A binder at this site on the putative beta-lactamase-inhibitor-like PepSY-like domain-containing protein faced a surface of mixed chemistry. Leucine, valine and isoleucine lay among threonines on the strands, while the helices and loops added glutamine, lysine and other polar residues. The problem was to cover the nonpolar carbon without cutting polar groups off from hydrogen-bonding partners.

Target sequence: MKNVLLLFVFLCSGYLMAQEGIAMKEVVTPPEVVRFAFEKQYPNKTAVWAMEYVGDDNDEMRYEAKFNLTTKTKALSVYDNLGNLKATETQIPLSQLPPKAQAYLKQNYPAKAIREIAIVVDDKNKTTYEVGIEKKTKFYDVVFDKNGGFDVIIQKD

Starting binder, a 124-residue nanobody (VHH): QVQLVESGGGLVQPGGSLRLSCAASGFTFHLYHMNWVRQPPGKGLEWVSGILPGDVIKTYADSVEGRFTIIRDNDKKMVYLQMTSLKTEDTAVYYCAREWFPGDDGDPAGQGVEGQGTQVTVSS

Co-folded model of the target and the binder:
Amino acid sequence: MKNVLLLFVFLCSGYLMAQEGIAMKEVVTPPEVVRFAFEKQYPNKTAVWAMEYVGDDNDEMRYEAKFNLTTKTKALSVYDNLGNLKATETQIPLSQLPPKAQAYLKQNYPAKAIREIAIVVDDKNKTTYEVGIEKKTKFYDVVFDKNGGFDVIIQKD
Amino acid sequence: QVQLVESGGGLVQPGGSLRLSCAASGFTFHLYHMNWVRQPPGKGLEWVSGILPGDVIKTYADSVEGRFTIIRDNDKKMVYLQMTSLKTEDTAVYYCAREWFPGDDGDPAGQGVEGQGTQVTVSS
């Protein structure tokens, strides 16, 4: 019992960095202005941050704050590098997709392939639905328009 | 500057109907969850209904489900609460609020209500 005194000093940031070598490339510390924008909007929420490049040549940066909106509902807020909110994503159940989208999914995918489902609204007031699909270790987003019409499939890996 | 202005309250009899309005300005309205909360006489704030940033996904407290309908108009930056089959228990000051999420995962109390509210009184 006393012989385990210093076996695990800390599971602190140093250990996480060594173990999460691949994952740390996806997890970032946002600019202060971006972090402040999130904290002002959600003062009682803690986010895990990621970064992506968008635009024609992948030259526009976006910071994604992943957080729990409720214990049952995940959310994502997307900011530019100046802290302007560009999009929100809110997890929803399958039953809240438009009927056309539900029918498309039922016809094209087994239920166990369906992962996360979200409603997405961007800063131009465009609404889409995104459905995560896992198929033999590959991940796709199936995108539907506001009315549930199929739009596009994006391979994520 | 953020403003939320509630209106449409009044005195109604039990079983009556009323529609509340909330005019929003000073923020990117369509990107926010919008909510109605109420404060009954001598009590704390009680969440009533919410609507996600789209204009389709709606949630309701058990006590009002089937009687109240939340509606948003992103072009006009308006939120509405259509109330029917009103009961004396619905007597309260009603507020619209951004990103209010009671009793679930944490404590959005730091946001609070931002308008003056509108009084609904249900009485014979």

Numbering ran sequentially along each chain and did not follow an antibody scheme. A script chose each mutation and applied it to the baseline, meaning the best design up to that point. Every structure here, and every gain, loss or tie, was estimated by computation and not measured.

As far as predicted binding went, I57T was detrimental. Binder I57, at the end of CDR2, had rested against Q96 on a target helix, and the mutant could not be placed reliably on the target. Threonine kept the beta branch but was shorter and more polar, so a loss of nonpolar coverage was a plausible cause. The starting design remained the baseline.

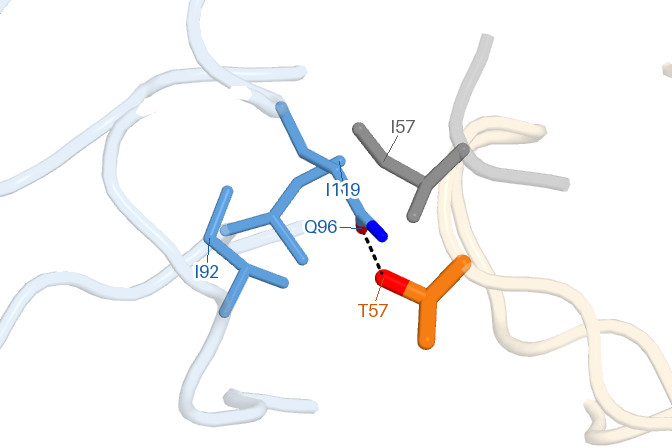
I57T near target I92, Q96 and I119, with the old side chain in gray, the new one in orange and target residues in blue. Each close-up shows one of several predicted models, with close polar atoms joined by dashes; the text counts only contacts that most of the models share.

With H33L, the binder was predicted to hold the target far more loosely. In CDR1, H33 had formed a hydrogen bond with T90 on a target strand. Leucine could not make that bond and also had a different shape. The mutant yielded no dependable complex, which left those explanations unresolved, and it was dropped.

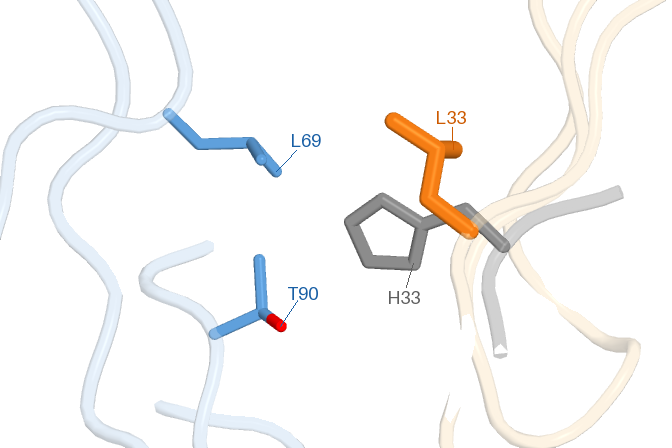
H33L beside target L69 and T90.

Basically, E99P pushed predicted binding downward. Binder E99, near the start of CDR3, had lain against target Y42, whereas the mutant's position on the target was uncertain. Proline removed both the charged side chain and the backbone NH, and its ring may have restricted the path of the loop. Glutamate stayed.

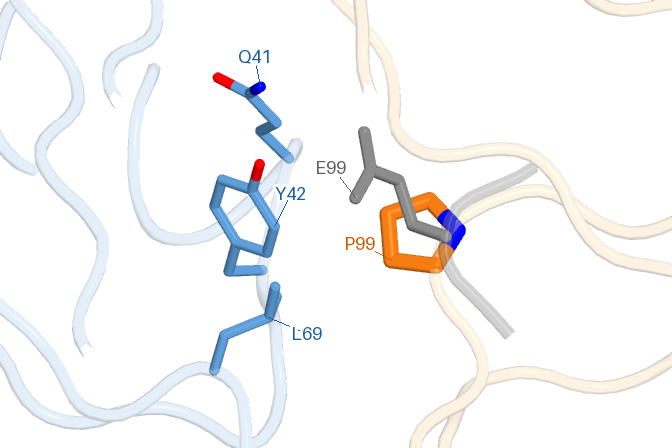
E99P with target Q41, Y42 and L69.

The modeled complex suggested that D105Q, versus the baseline, left binding about unchanged. D105 in CDR3 had only grazed target K45 and T71, and glutamine made no persistent contact. The negative charge apparently contributed little, despite the nearby lysine. The mutation was not carried forward.

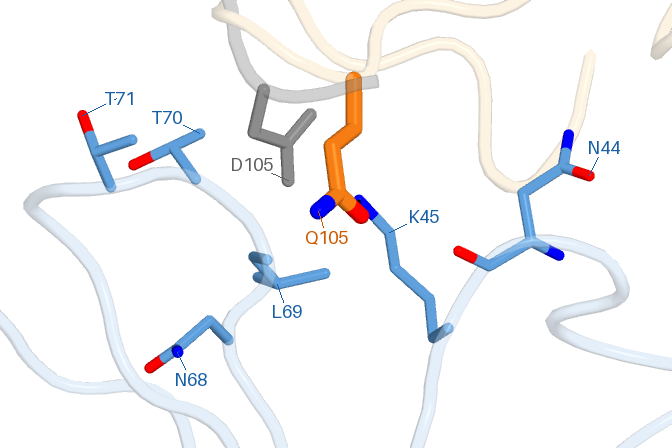
D105Q with target N44, K45 and N68 through T71.

For predicted binding, L52Q was detrimental. L52 in CDR2 had sat against target T90, and no trustworthy arrangement emerged for the mutant. A threonine offers a methyl group as well as a hydroxyl, so leucine may have been using nonpolar surface that suited an amide less well. Leucine was retained.

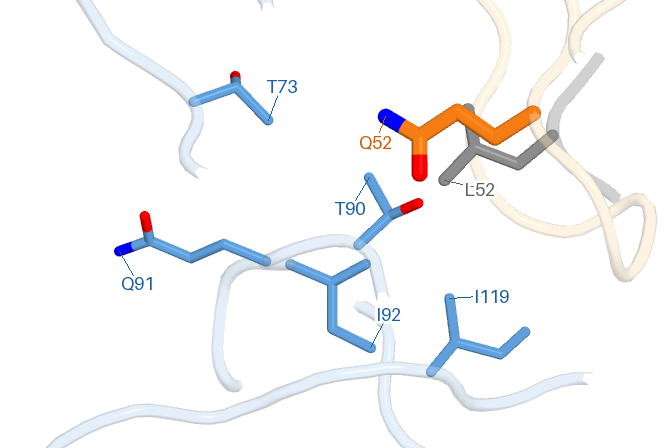
L52Q among target T73, T90, Q91, I92 and I119.

As for D105W, the mutant was expected to bind much like the baseline. The binder gave up aspartate's marginal contacts with target K45 and T71, and tryptophan found no lasting partner. A large ring seemed to offer nothing without a surface to lie on, and the baseline stood.

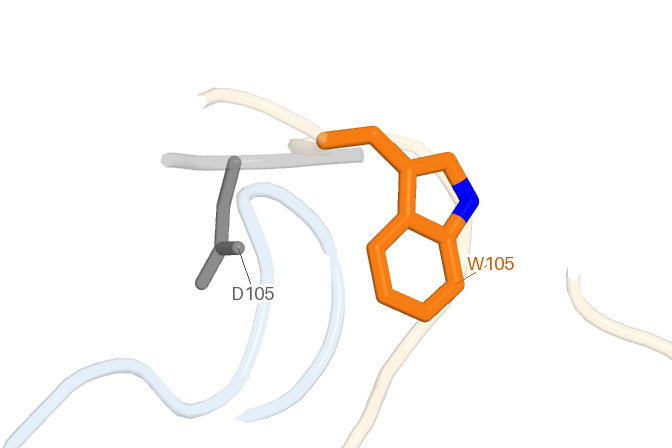
D105W, with the old binder laid onto the new pose and no target residue close enough to draw.

D55F pushed computed binding downward. D55 in CDR2 had no stable contact with the target, and the mutant had no well-defined bound position, so contacts did not explain the decline. Aspartate often suits tight turns, which made an effect on loop shape one possibility. The mutation was discarded.

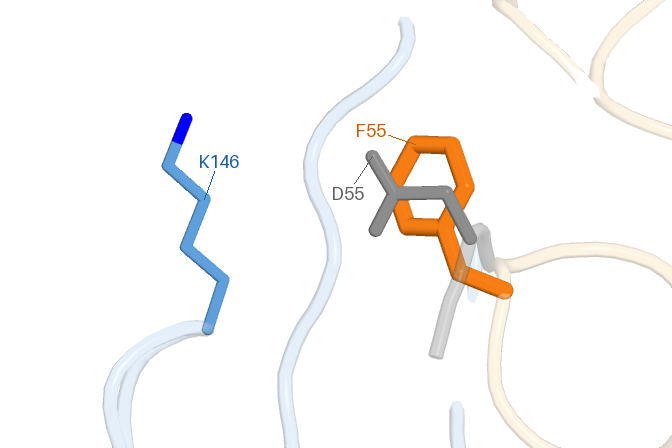
D55F near target K146.

Modeling suggested that D105I loosened binding relative to the baseline, and it was not kept. Binder D105 had merely brushed target K45 and T71, yet the mutant gave no reliable complex. Since glutamine and tryptophan had been tolerated, neither lost charge nor size alone was a likely cause. Isoleucine's branch next to the backbone may have disfavored the local loop conformation.

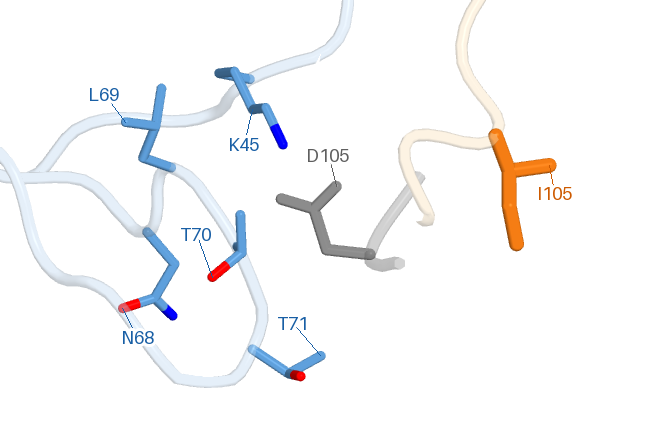
D105I laid onto the earlier design's pose, with target K45 and N68 through T71.

As far as predicted binding went, Y32Q was strongly beneficial. The CDR1 tyrosine had simply leaned on target Q41, whereas glutamine hydrogen-bonded to Q41 and lay against target Y42. An amide can both donate and accept hydrogen bonds, making it a natural partner for another glutamine.

Elsewhere, binder H33 gained a hydrogen bond to target Y42, binder R98 gained one to the backbone of target K40, and binder P53 met target T88. Binder H30 lost its bond to the backbone of target N125. The slimmer side chain may therefore have let the surrounding interface settle differently. This mutant became the baseline.

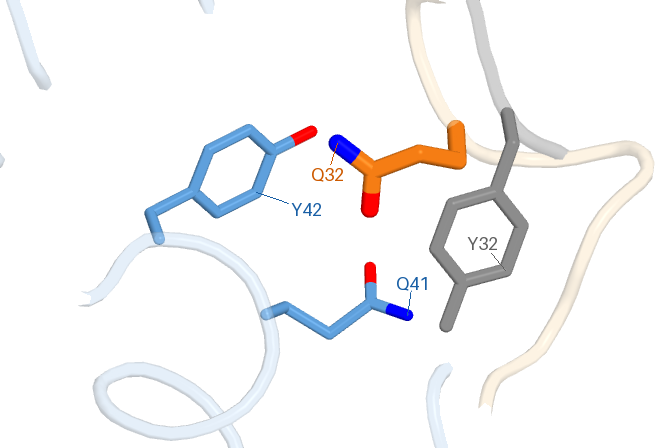
Y32Q beside target Q41 and Y42.

With H33Q, this binder was predicted to attach more loosely. Histidine had hydrogen-bonded to target Y42 and T90 and touched target L69, and glutamine kept only the L69 contact. Binder L31 also lost contact with target A87 and D123, along with its backbone hydrogen bond to target T88. A flexible amide apparently could not reproduce the ring's bonding geometry, and the mutation was set aside.

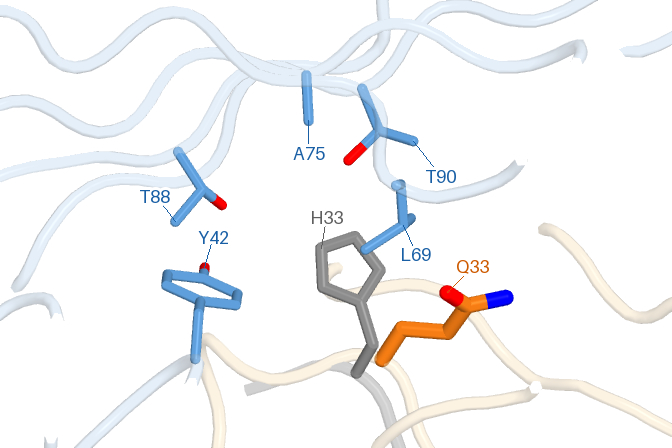
H33Q among target Y42, L69, A75, T88 and T90.

Basically, I57V moved predicted binding downward. In this baseline, binder I57 reached target I92, Q96 and I119, while valine reached only Q96. Valine was also nonpolar and beta-branched, so the result pointed to length: isoleucine's extra carbon seemed necessary to meet the target's isoleucines. The baseline kept I57.

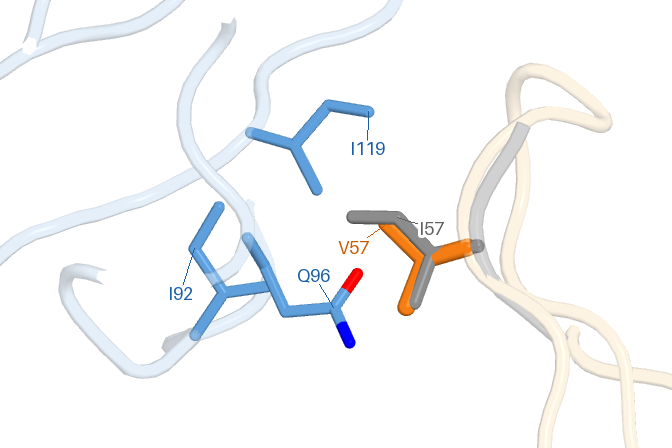
I57V facing target I92, Q96 and I119.

The calculations suggested that I57S, versus the baseline, loosened binding greatly. Isoleucine's contacts with target I92, Q96 and I119 gave way to a complex too uncertain to interpret. Serine was both short and polar, and its rejection agreed with the threonine and valine results in suggesting a need for hydrophobic reach.

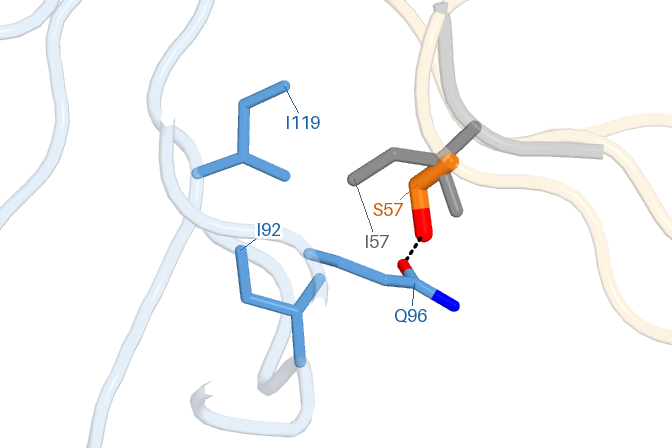
I57S with target I92, Q96 and I119.

In terms of predicted binding, Q32R was severely detrimental. Binder Q32 had hydrogen-bonded to target Q41 and rested on target Y42, but the mutant found no convincing placement. Arginine was longer, positively charged and unable to accept a hydrogen bond through its side chain, any of which could have spoiled the fit. Glutamine stayed.

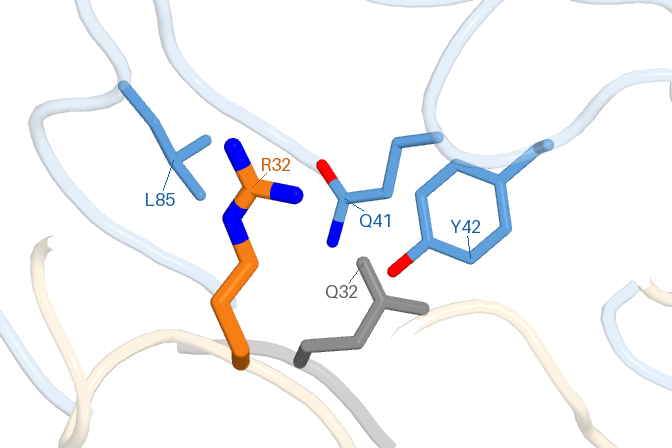
Q32R near target Q41, Y42 and L85.

As for H33V, the mutant was predicted to bind more tightly, and it became the baseline, with Y32Q retained. Valine kept the contact with target L69 but gave up histidine's hydrogen bonds to target Y42 and T90. Binder L31 lost its contacts with target A87 and D123 and its backbone bond to target T88.

These were the same losses seen with H33Q, so the contacts did not explain the opposite outcome. A compact, beta-branched residue may have fitted better than the longer glutamine or leucine, although leucine had been tested before Y32Q was present.

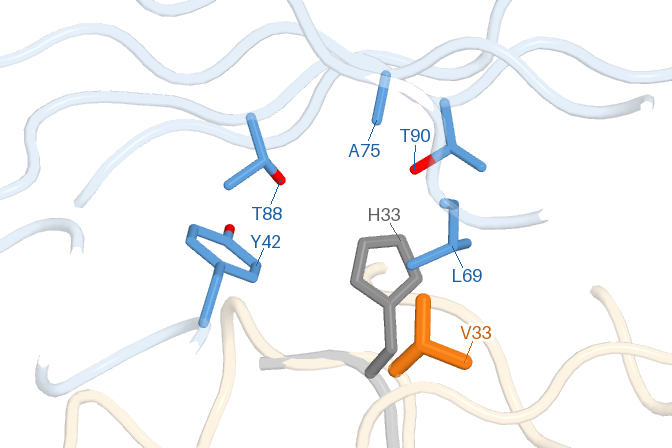
H33V among target Y42, L69, A75, T88 and T90.

Q32F pushed expected binding sharply downward and was rejected. It removed the binder amide that bonded to target Q41, and no credible bound arrangement remained. With tyrosine, arginine and phenylalanine all faring much worse than glutamine, this position appeared to favor a neutral hydrogen-bonding group of moderate size.

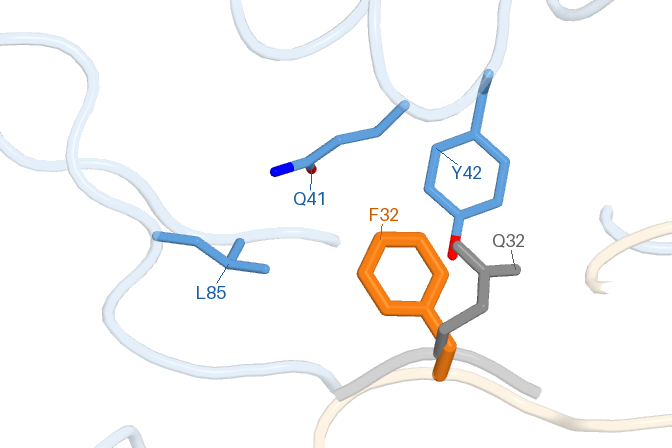
Q32F near target Q41, Y42 and L85.

The modeled complex suggested that D104F, versus the baseline, tightened binding greatly. In CDR3, aspartate had touched target T70 and hydrogen-bonded to target T71. Phenylalanine instead lay against target I92, P93 and Q96, where isoleucine and proline offered the kind of nonpolar surface that suits an aromatic ring.

Binder E99 gained a hydrogen bond to target N44 and lost contact with target K45, while binder V33 parted from target L69. The change of partners implied that the loop or the whole binder had shifted, so the gain may have reflected both ring burial and the new arrangement. D104F joined the baseline.

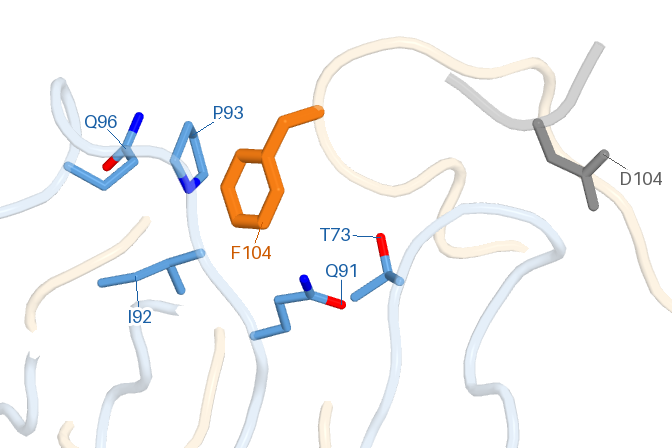
D104F, with the old binder laid onto the new pose, near target T73, Q91, I92, P93 and Q96.

As far as computed binding went, F104L was detrimental. Binder F104 had spanned target I92, P93 and Q96, but leucine touched only P93. Hydrophobicity alone seemed insufficient, and the broad, flat ring probably covered this patch better than a smaller, branched side chain could. Phenylalanine was kept.

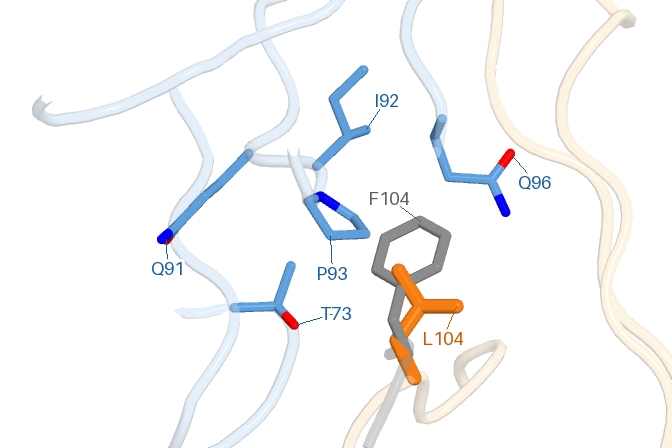
F104L with target T73, Q91, I92, P93 and Q96.

With P53H, the binder was predicted to hold the target much more loosely. The CDR2 proline had rested on target V121. Histidine touched target T88, E89, T90, I119 and V121 and hydrogen-bonded to T90, while binder L31 gained a backbone hydrogen bond to target Y42 and lost contact with target T88. The wider contacts did not account for the decline. Crowding, burial of a polar ring or loss of proline's rigidity may have outweighed them, and the mutation was dropped.

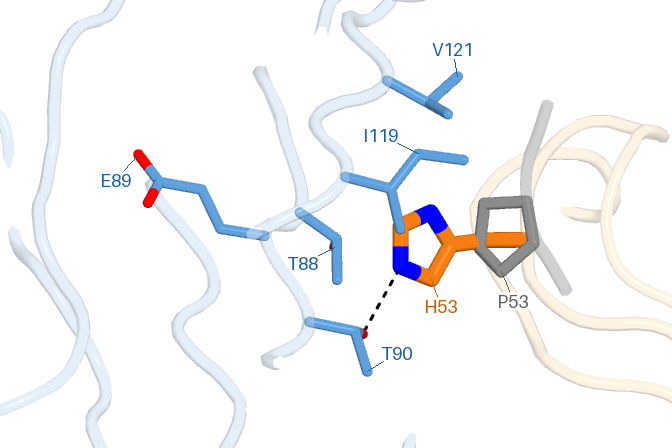
P53H against target T88, E89, T90, I119 and V121.

The best design overall was Y32Q+H33V+D104F. It was predicted to bind far better than the starting nanobody, and its interface was modeled with confidence.

Final sequence: QVQLVESGGGLVQPGGSLRLSCAASGFTFHLQVMNWVRQPPGKGLEWVSGILPGDVIKTYADSVEGRFTIIRDNDKKMVYLQMTSLKTEDTAVYYCAREWFPGFDGDPAGQGVEGQGTQVTVSS

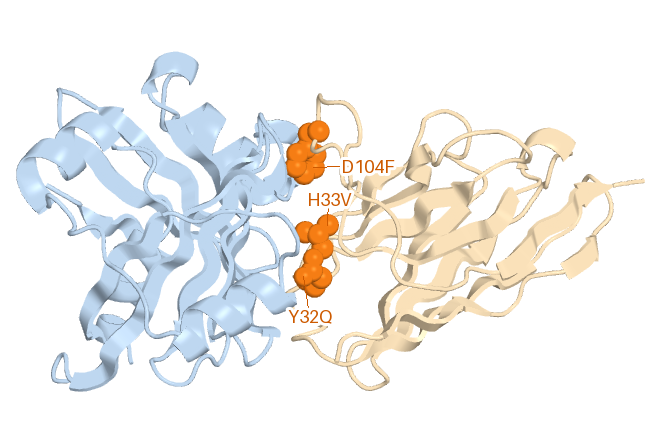
The whole final complex, with the target in pale blue, the binder in pale orange and the side chains of Y32Q+H33V+D104F as orange spheres.

Taken together, the predictions favored a binder that met the target's K40 to N44 stretch with hydrogen bonds and covered its nonpolar patches with closely fitting side chains. On the polar side, binder Q32 paired with target Q41, binder E99 with target N44, and binder R98 with the backbone of target K40 and Q41. On the nonpolar side, the preferred choices were an aromatic ring at binder 104, over target I92, P93 and Q96, and isoleucine at binder 57, reaching target I92, Q96 and I119. Binder L52 and P53 covered target T90 and V121, respectively, and compact valine was the best residue tried at binder 33. Binder L31 and F101 supplied further packing but, like R98, were never varied.

The predictions argued against aromatic residues or arginine at binder 32, leucine or glutamine at 33, and smaller side chains at 57 or 104. They also disfavored the polar replacements tried at binder 52 and 53, as well as proline at 99. At binder 55 and 105, which had little or no contact with the target, added hydrophobic bulk was neutral at best. It paid off in the models where the target offered a matching surface.